# Side-chain swaps in a nanobody against an Oscillibacter response regulator

Target, an Oscillibacter response regulator transcription factor (possibly one domain): MLLRQLISSMSLELRQVTRSHIRQKTESIHLTARQRTILLRIAGGMTDRQIAADLHITQETVQYHKKNLYRQLDAENAVRAVVKALQLGLLSLEDLPV

Starting nanobody binder, numbered sequentially: QVQLQESGGGTVQPGGSLKLSCSAAPEYADDLLTMGWFRQAPGQEREFVAGIAFVKDKTYYADSVKGRFTISRDNAMNAVYLQMNSVKAEDTAVYYCAASERDSASWLREDLDYWGQGTQVTVSS

The two are predicted to dock like this:
């Protein structure tokens, strides 16, 4: 049995329920405008000092926002936060710095 | 537009207790760095009561309420509370929740960006 045939035999209902569950979870997780801005800077490789200077806030305030951002995404670090945001559709690959 | 929502106001006897709550809508809640309470009695200017600065986790109180009121925060509920104990007649006022996206401990009215619509607290026999 081809793997494609097995996937195709999954009921349309099951695939739609799975898609709806993912969409529902994504809609319950929300990044503020400031959190999204900081996450994009992190994905671009900026340090807390660079982010603080760019946004005209203290490094302690950047760290505060990162703590809330990582908690919101259930992420242990910057790499995990970016990956989880991509998986949840909160960021797209087109938004990331190359 | 997202607003602060107060609840818990009402009538209380002198010496009694009341708990006020305030929450911010989700799209702004995590960006707030300070939240607190102001009050305004008829014919008076709005005055600071209590506040929290979130980055350093510091609380602030007006002299008139120290030892009687406690401000606290619940990150899980995105809410700030004012526990009012040993209330007095002079505590009768409209209580306003206020917040800012700036990390400031000045507690000046003009330094707060967002305001609730107010909840009435009446201390009467």
């Amino acid at each position: 049995m081809l793997l494609r045939q097995l996937i195709s035999s999954m009921s349309l209902e099951l695939r739609q329920v799975t898609r709806s569950h993912i969409r529902q979870k994504t809609e319950s997780i929300h990044l503020t405008a400031r959190q999204r801005t900081i996450l994009l800077r992190i994905a671009g490789g900026m340090t807390d000092r660079q982010i603080a200077a760019d946004l005209h806030i203290t490094q302690e305030t950047v760290q505060y926002h990162k703590k809330n951002l990582y908690r919101q995404l259930d992420a242990e670090n910057a790499v995990r936060a970016v990956v989880k945001a991509l998986q949840l559709g909160l960021l797209s690959l087109e938004d990331l710095p190359v | 537009q997202v607003q602060l929502q107060e609840s818990g106001g009402g009538t209380v006897q002198p010496g009694g207790s009341l708990k006020l709550s305030c929450s911010a809508a989700p799209e702004y809640a995590d960006d707030l760095l300070t939240m607190g309470w102001f009050r305004q009695a008829p014919g008076q200017e709005r005055e600071f009561v209590a506040g929290i600065a979130f980055v350093k986790d510091k609380t602030y109180y007006a002299d008139s309420v120290k030892g009687r009121f406690t401000i606290s925060r619940d990150n899980a509920m995105n809410a700030v509370y004012l526990q009012m104990n040993s209330v007095k007649a002079e505590d009768t006022a409209v209580y306003y929740c206020a917040a800012s996206e700036r990390d400031s401990a000045s507690w000046l009215r003009e330094d707060l960006d967002y305001w609730g619509q107010g909840t009435q607290v009446t201390v009467s026999s």

All structures and binding effects described here are computed, not measured.

## Trial 1: lysine 56 to tyrosine, aspartate 103 to asparagine

The binder's Lys56, in CDR2, forms a salt bridge with target Glu60, while Asp103, in CDR3, grazes target Thr61. Where these swaps are made, predicted affinity falls sharply. No reliable binding geometry emerges. Tyrosine cannot replace the charge pairing, a plausible cause, although neither swap is tested alone.

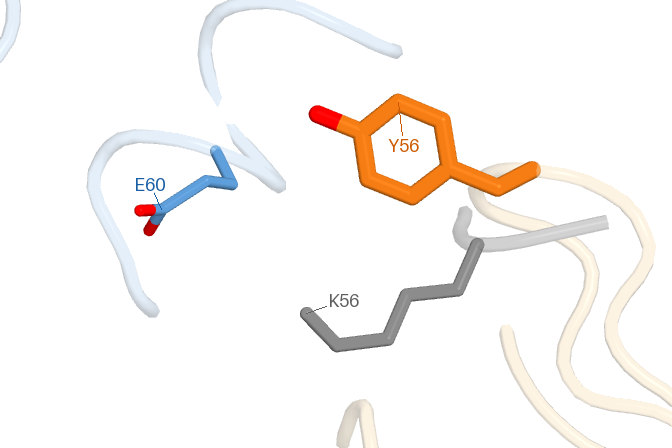
Lysine 56 to tyrosine near Glu60, with the old side chain gray, the new one orange and target residues blue. In every panel, a dashed line is a polar contact in that particular model; a bond that most other predictions lack is treated as absent in the text.

## Trial 2: aspartate 30 to leucine, arginine 109 to glutamate, glutamate 110 to serine

Asp30, in CDR1, hydrogen-bonds to target Gln35; the two CDR3 residues make no lasting contact. As for these swaps, the binder is predicted to bind far worse. Its placement becomes uncertain. Leucine cannot keep the hydrogen bond, but that need not be the cause.

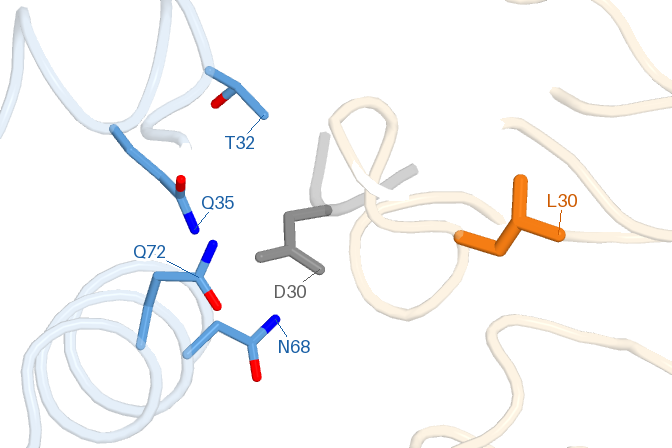
Aspartate 30 to leucine, overlaid on the earlier pose, near target Gln35 and Asn68.

## Trial 3: aspartate 31 to isoleucine, valine 55 to leucine, aspartate 103 to serine

Asp31 hydrogen-bonds to target Thr32 and rests against it and Arg34. Val55 meets target Glu60 and Tyr64, and Asp103 skims Thr61. The modelled complex is likely much looser than with the best design so far, still the starting one. No dependable pose results, perhaps because isoleucine strips a polar anchor from position 31.

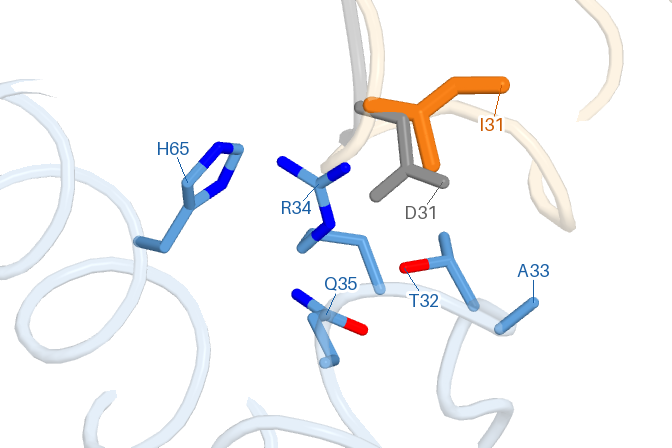
Aspartate 31 to isoleucine, overlaid on the earlier pose, near target Thr32 and Arg34.

## Trial 4: tryptophan 107 to phenylalanine, glutamate 110 to serine

Neither CDR3 residue steadily touches the target. With these swaps, predicted affinity climbs, and both are kept. The new side chains also stay off the target, but binder Val55 gains contact with target Thr61, suggesting an indirect adjustment of the loops.

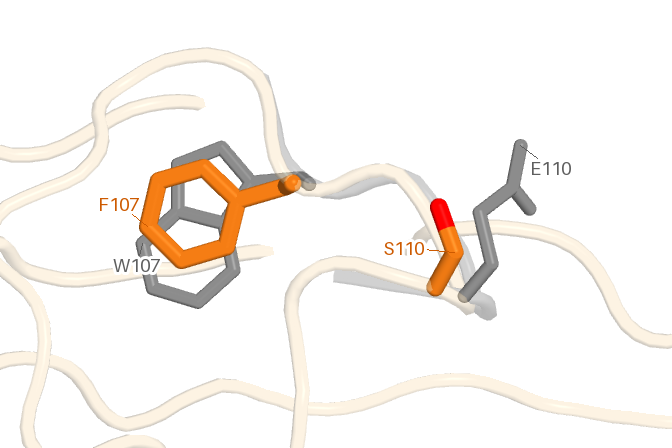
Tryptophan 107 to phenylalanine and glutamate 110 to serine, with no target residue close enough to draw.

## Trial 5: aspartate 30 to leucine, threonine 34 to isoleucine, arginine 109 to glutamate

Asp30 now leans on target Asn68 besides bonding to Gln35; binder Thr34 and Arg109 have no stable contacts. The binder ends up binding better in the prediction, and all three swaps carry forward. Only Leu30 reaches the target, at Gln72, whose methylene groups may suit it. The design now contains every swap from trial 2, so their effect seems to depend on Phe107, Ile34 or both.

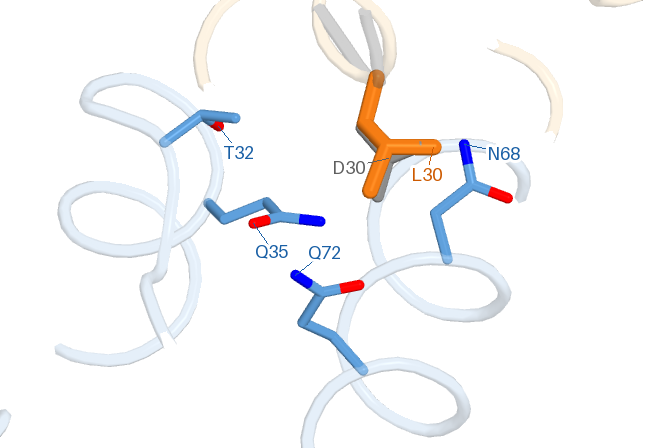
Aspartate 30 to leucine near target Gln35, Asn68 and Gln72.

## Trial 6: leucine 30 to phenylalanine, leucine 33 to lysine, phenylalanine 54 to proline

Leu30 lies against target Gln72, and Leu33 and Phe54 against target Tyr64. The computed complex is likely far looser than with the best design so far. The binder finds no convincing position. Adding a charge and removing a ring probably spoil the nonpolar packing around Tyr64.

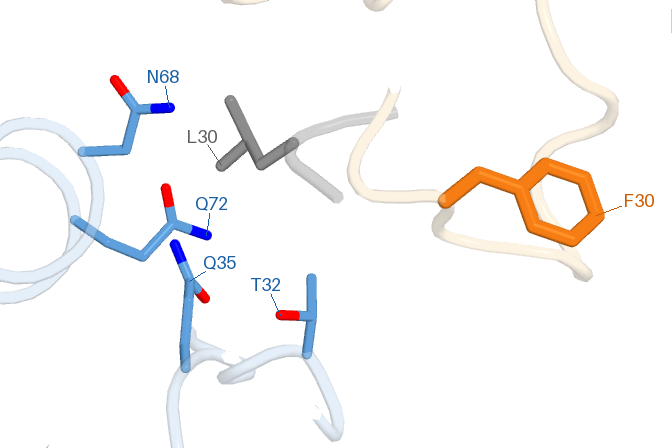
Leucine 30 to phenylalanine, overlaid on the earlier pose, near target Asn68 and Gln72.

## Trial 7: glutamate 101 to aspartate, aspartate 111 to asparagine

Both CDR3 residues lack persistent target contacts. Where they are swapped, modelled affinity rises, giving a new best design so far. One side chain shortens and the other loses its charge, but neither engages the target, so contacts leave the gain unexplained.

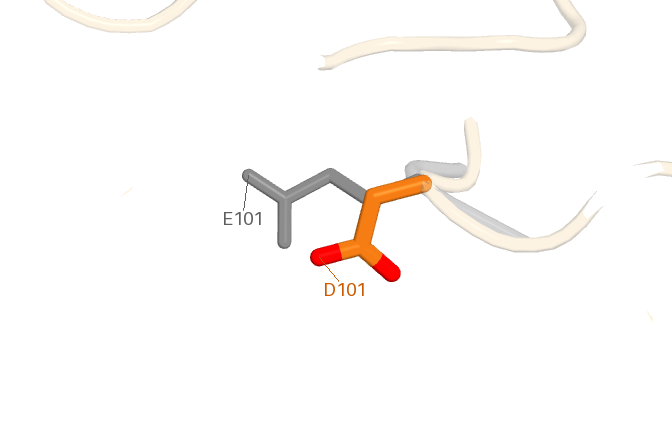
Glutamate 101 to aspartate, with no target residue close enough to draw.

## Trial 8: leucine 33 to isoleucine, phenylalanine 54 to tyrosine

Both original residues press on target Tyr64. As for this conservative pair, the binder is expected to bind much worse. Both replacements still meet Tyr64, and Ile33 adds target Thr61, so lost contacts are not the explanation. The site may be sensitive to altered branching or an extra hydroxyl.

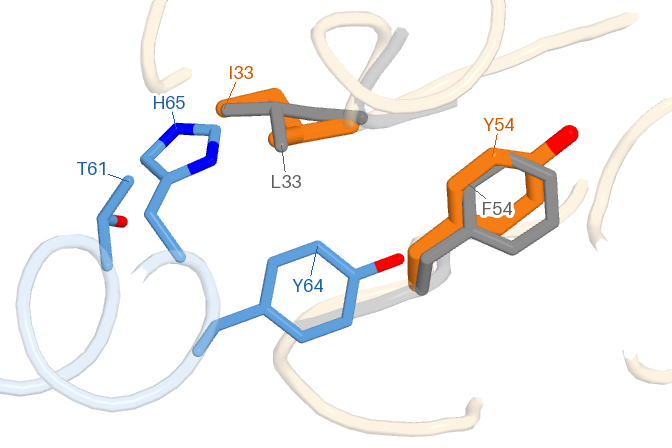
Leucine 33 to isoleucine and phenylalanine 54 to tyrosine near target Thr61 and Tyr64.

## Trial 9: proline 26 to aspartate, leucine 30 to aspartate

In CDR1, Pro26 brushes target Thr32 and Leu30 contacts target Gln72. The complex bearing these swaps is predicted to be much looser. The pose shifts: Asp26 is disengaged, Asp30 hydrogen-bonds to Gln72, and binder Leu33 and Asp103 engage target Thr61. Binder Asp31 loses a hydrogen bond it had acquired to the target's Arg34 backbone, which may outweigh the additions.

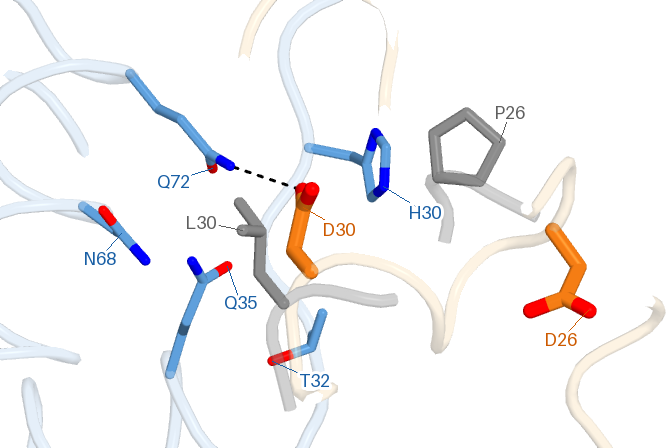
Proline 26 to aspartate and leucine 30 to aspartate near target Thr32 and Gln72.

## Trial 10: leucine 32 to alanine, leucine 33 to serine

Leu32 only skims target Tyr64, whereas Leu33 sits against it. Where both shrink, computed affinity drops steeply. No trustworthy pose remains, possibly because too little nonpolar surface is left to cover the ring.

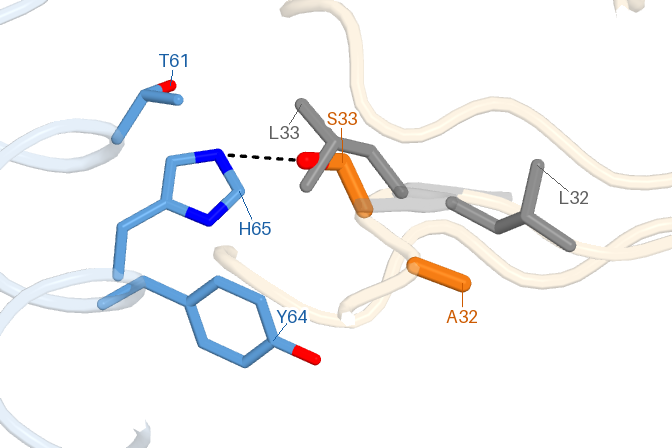
Leucine 32 to alanine and leucine 33 to serine near target Tyr64.

## Trial 11: leucine 32 to phenylalanine, leucine 33 to tyrosine

These same leucines make light and fuller contact, respectively, with target Tyr64. With aromatics in their place, the binder is predicted to bind far worse. Its docking is unresolved. Together with trial 10, this suggests a need for a particular shape rather than more bulk.

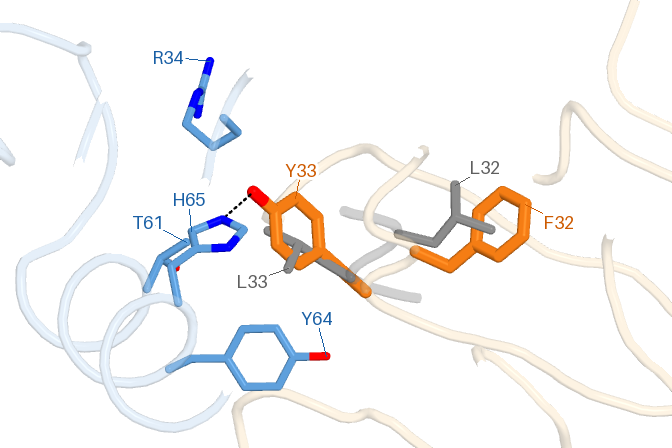
Leucine 32 to phenylalanine and leucine 33 to tyrosine near target Tyr64.

## Trial 12: leucine 30 to tyrosine, phenylalanine 54 to leucine

Leu30 touches target Gln72, and Phe54 target Tyr64. The modelled complex is likely looser than with the best design so far. Tyr30 spans target Asn68 and Gln72, and Leu54 retains Tyr64, but binder Asp31 loses its bond to the Arg34 backbone. That loss, or the missing ring at 54, could account for the decline.

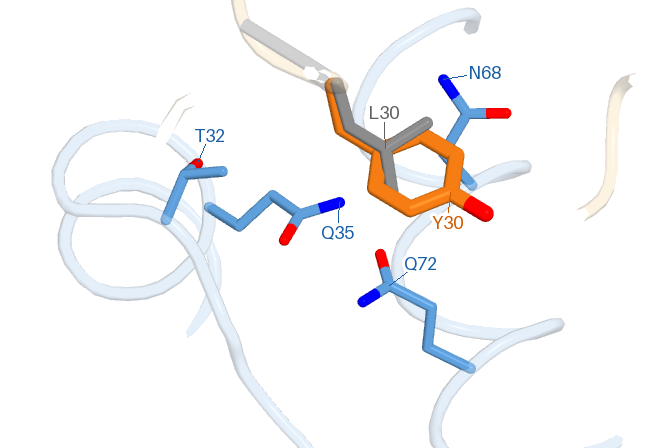
Leucine 30 to tyrosine near target Asn68 and Gln72.

## Trial 13: leucine 30 to phenylalanine, aspartate 31 to isoleucine

Leu30 rests on target Gln72, while Asp31 hydrogen-bonds to target Thr32 and the Arg34 backbone. Where these swaps are made, predicted affinity plunges. No credible arrangement appears; as in trial 3, isoleucine's inability to form side-chain hydrogen bonds may contribute.

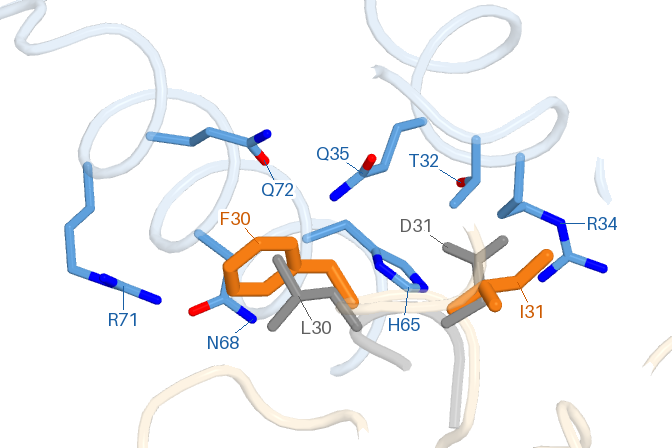
Leucine 30 to phenylalanine and aspartate 31 to isoleucine near target Thr32, Arg34 and Gln72.

## Trial 14: glutamate 27 to serine, leucine 33 to aspartate, phenylalanine 54 to arginine

Glu27 grazes target Thr32, and Leu33 and Phe54 adjoin target Tyr64. As for this trio, the binder is expected to bind much worse. The pose is undetermined, plausibly because two charged groups replace the ring's hydrophobic partners.

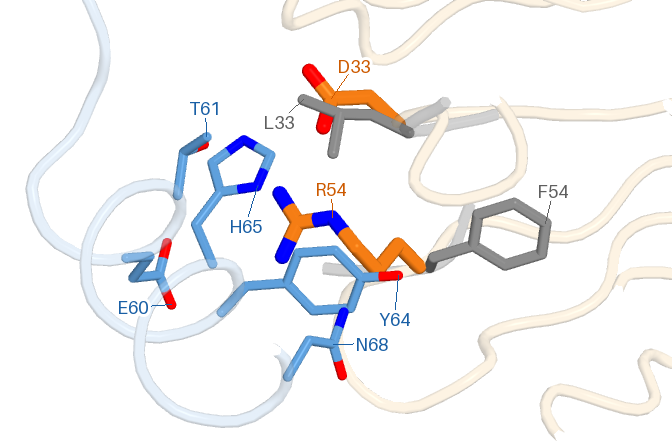
Leucine 33 to aspartate and phenylalanine 54 to arginine, overlaid on the earlier pose, near target Tyr64.

## Trial 15: proline 26 to valine, leucine 30 to isoleucine

Pro26 lightly touches target Thr32, and Leu30 meets target Gln72. The resulting complex is predicted to be far looser. Val26 makes no steady contact, Ile30 leaves Gln72 and merely brushes Thr32, and Asp31 again loses its backbone partner. Proline's rigidity or leucine's shape may help position CDR1.

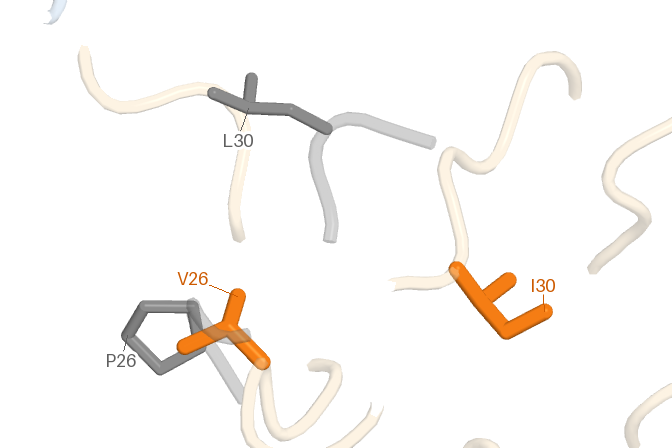
Proline 26 to valine and leucine 30 to isoleucine, with the old binder overlaid on the new pose and no target residue close enough to draw.

## Trial 16: glutamate 27 to lysine, leucine 30 to phenylalanine

Glu27 skims target Thr32, while Leu30 sits on target Gln72. With these swaps, modelled affinity falls sharply. Lys27 has no lasting contact, and Phe30 only glances off target Gln35, Tyr64, His65, Asn68, Arg71 and Gln72. The ring may seat poorly, though the charge reversal could also matter.

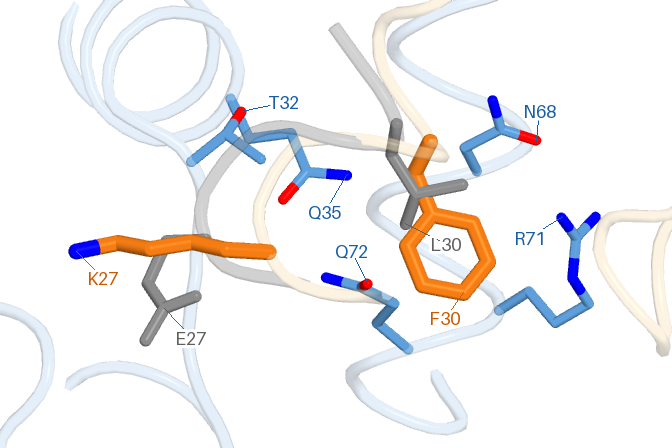
Glutamate 27 to lysine and leucine 30 to phenylalanine near target Thr32, Asn68 and Gln72.

## Trial 17: proline 26 to threonine, aspartate 31 to methionine, leucine 33 to phenylalanine

Pro26 brushes target Thr32, Asp31 bonds to target Thr32 and Arg34, and Leu33 abuts target Tyr64. The binder ends up binding far worse in the prediction. No pose is well supported. Methionine probably forfeits the hydrogen bonds, and phenylalanine may fit Tyr64 poorly.

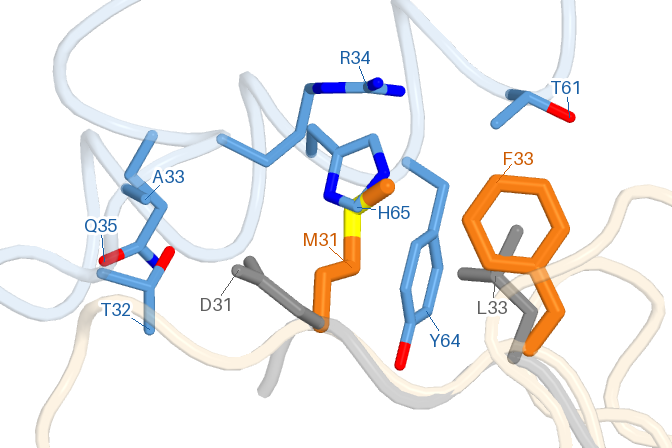
Aspartate 31 to methionine and leucine 33 to phenylalanine, overlaid on the earlier pose, near target Thr32, Arg34 and Tyr64.

## The best design and what the target favors

The best design combines the swaps of trials 4, 5 and 7. It has a confidently modelled interface and is predicted to bind far better than the starting nanobody.

Final sequence: QVQLQESGGGTVQPGGSLKLSCSAAPEYALDLLIMGWFRQAPGQEREFVAGIAFVKDKTYYADSVKGRFTISRDNAMNAVYLQMNSVKAEDTAVYYCAASDRDSASFLESNLDYWGQGTQVTVSS

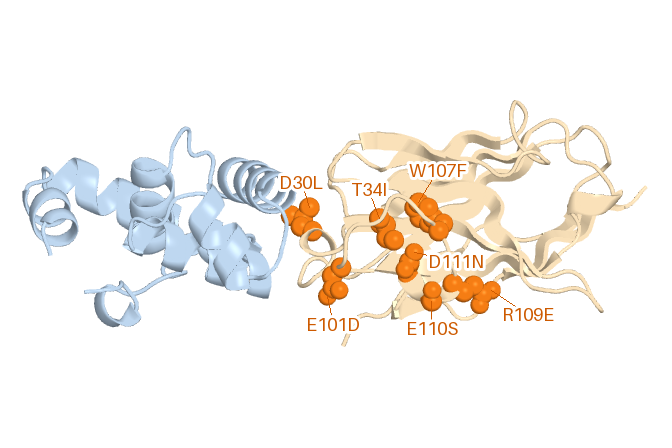
The final complex, with the target pale blue, the binder pale orange and side chains that differ from the start as orange spheres.

The predictions favor a nonpolar cluster of binder Leu33, Phe54 and Val55 around target Tyr64, which also hydrogen-bonds to the binder's framework Arg73. On the polar side, they favor aspartate at binder position 31, bonding to target Thr32 and the Arg34 backbone, and a positive side chain at 56 opposite target Glu60. Leucine is preferred at 30, against target Gln72, once the accompanying swaps are present.

They disfavor nonpolar replacements for Asp31, charges beside Tyr64, aromatics at 30, and changes to Pro26 or Leu33. Since swaps always come in groups, these individual preferences are inferences. Apart from Leu30, every retained swap lies outside steady contact with the target, so the predictions favor preserving the central contacts while varying the residues around them, especially in CDR3.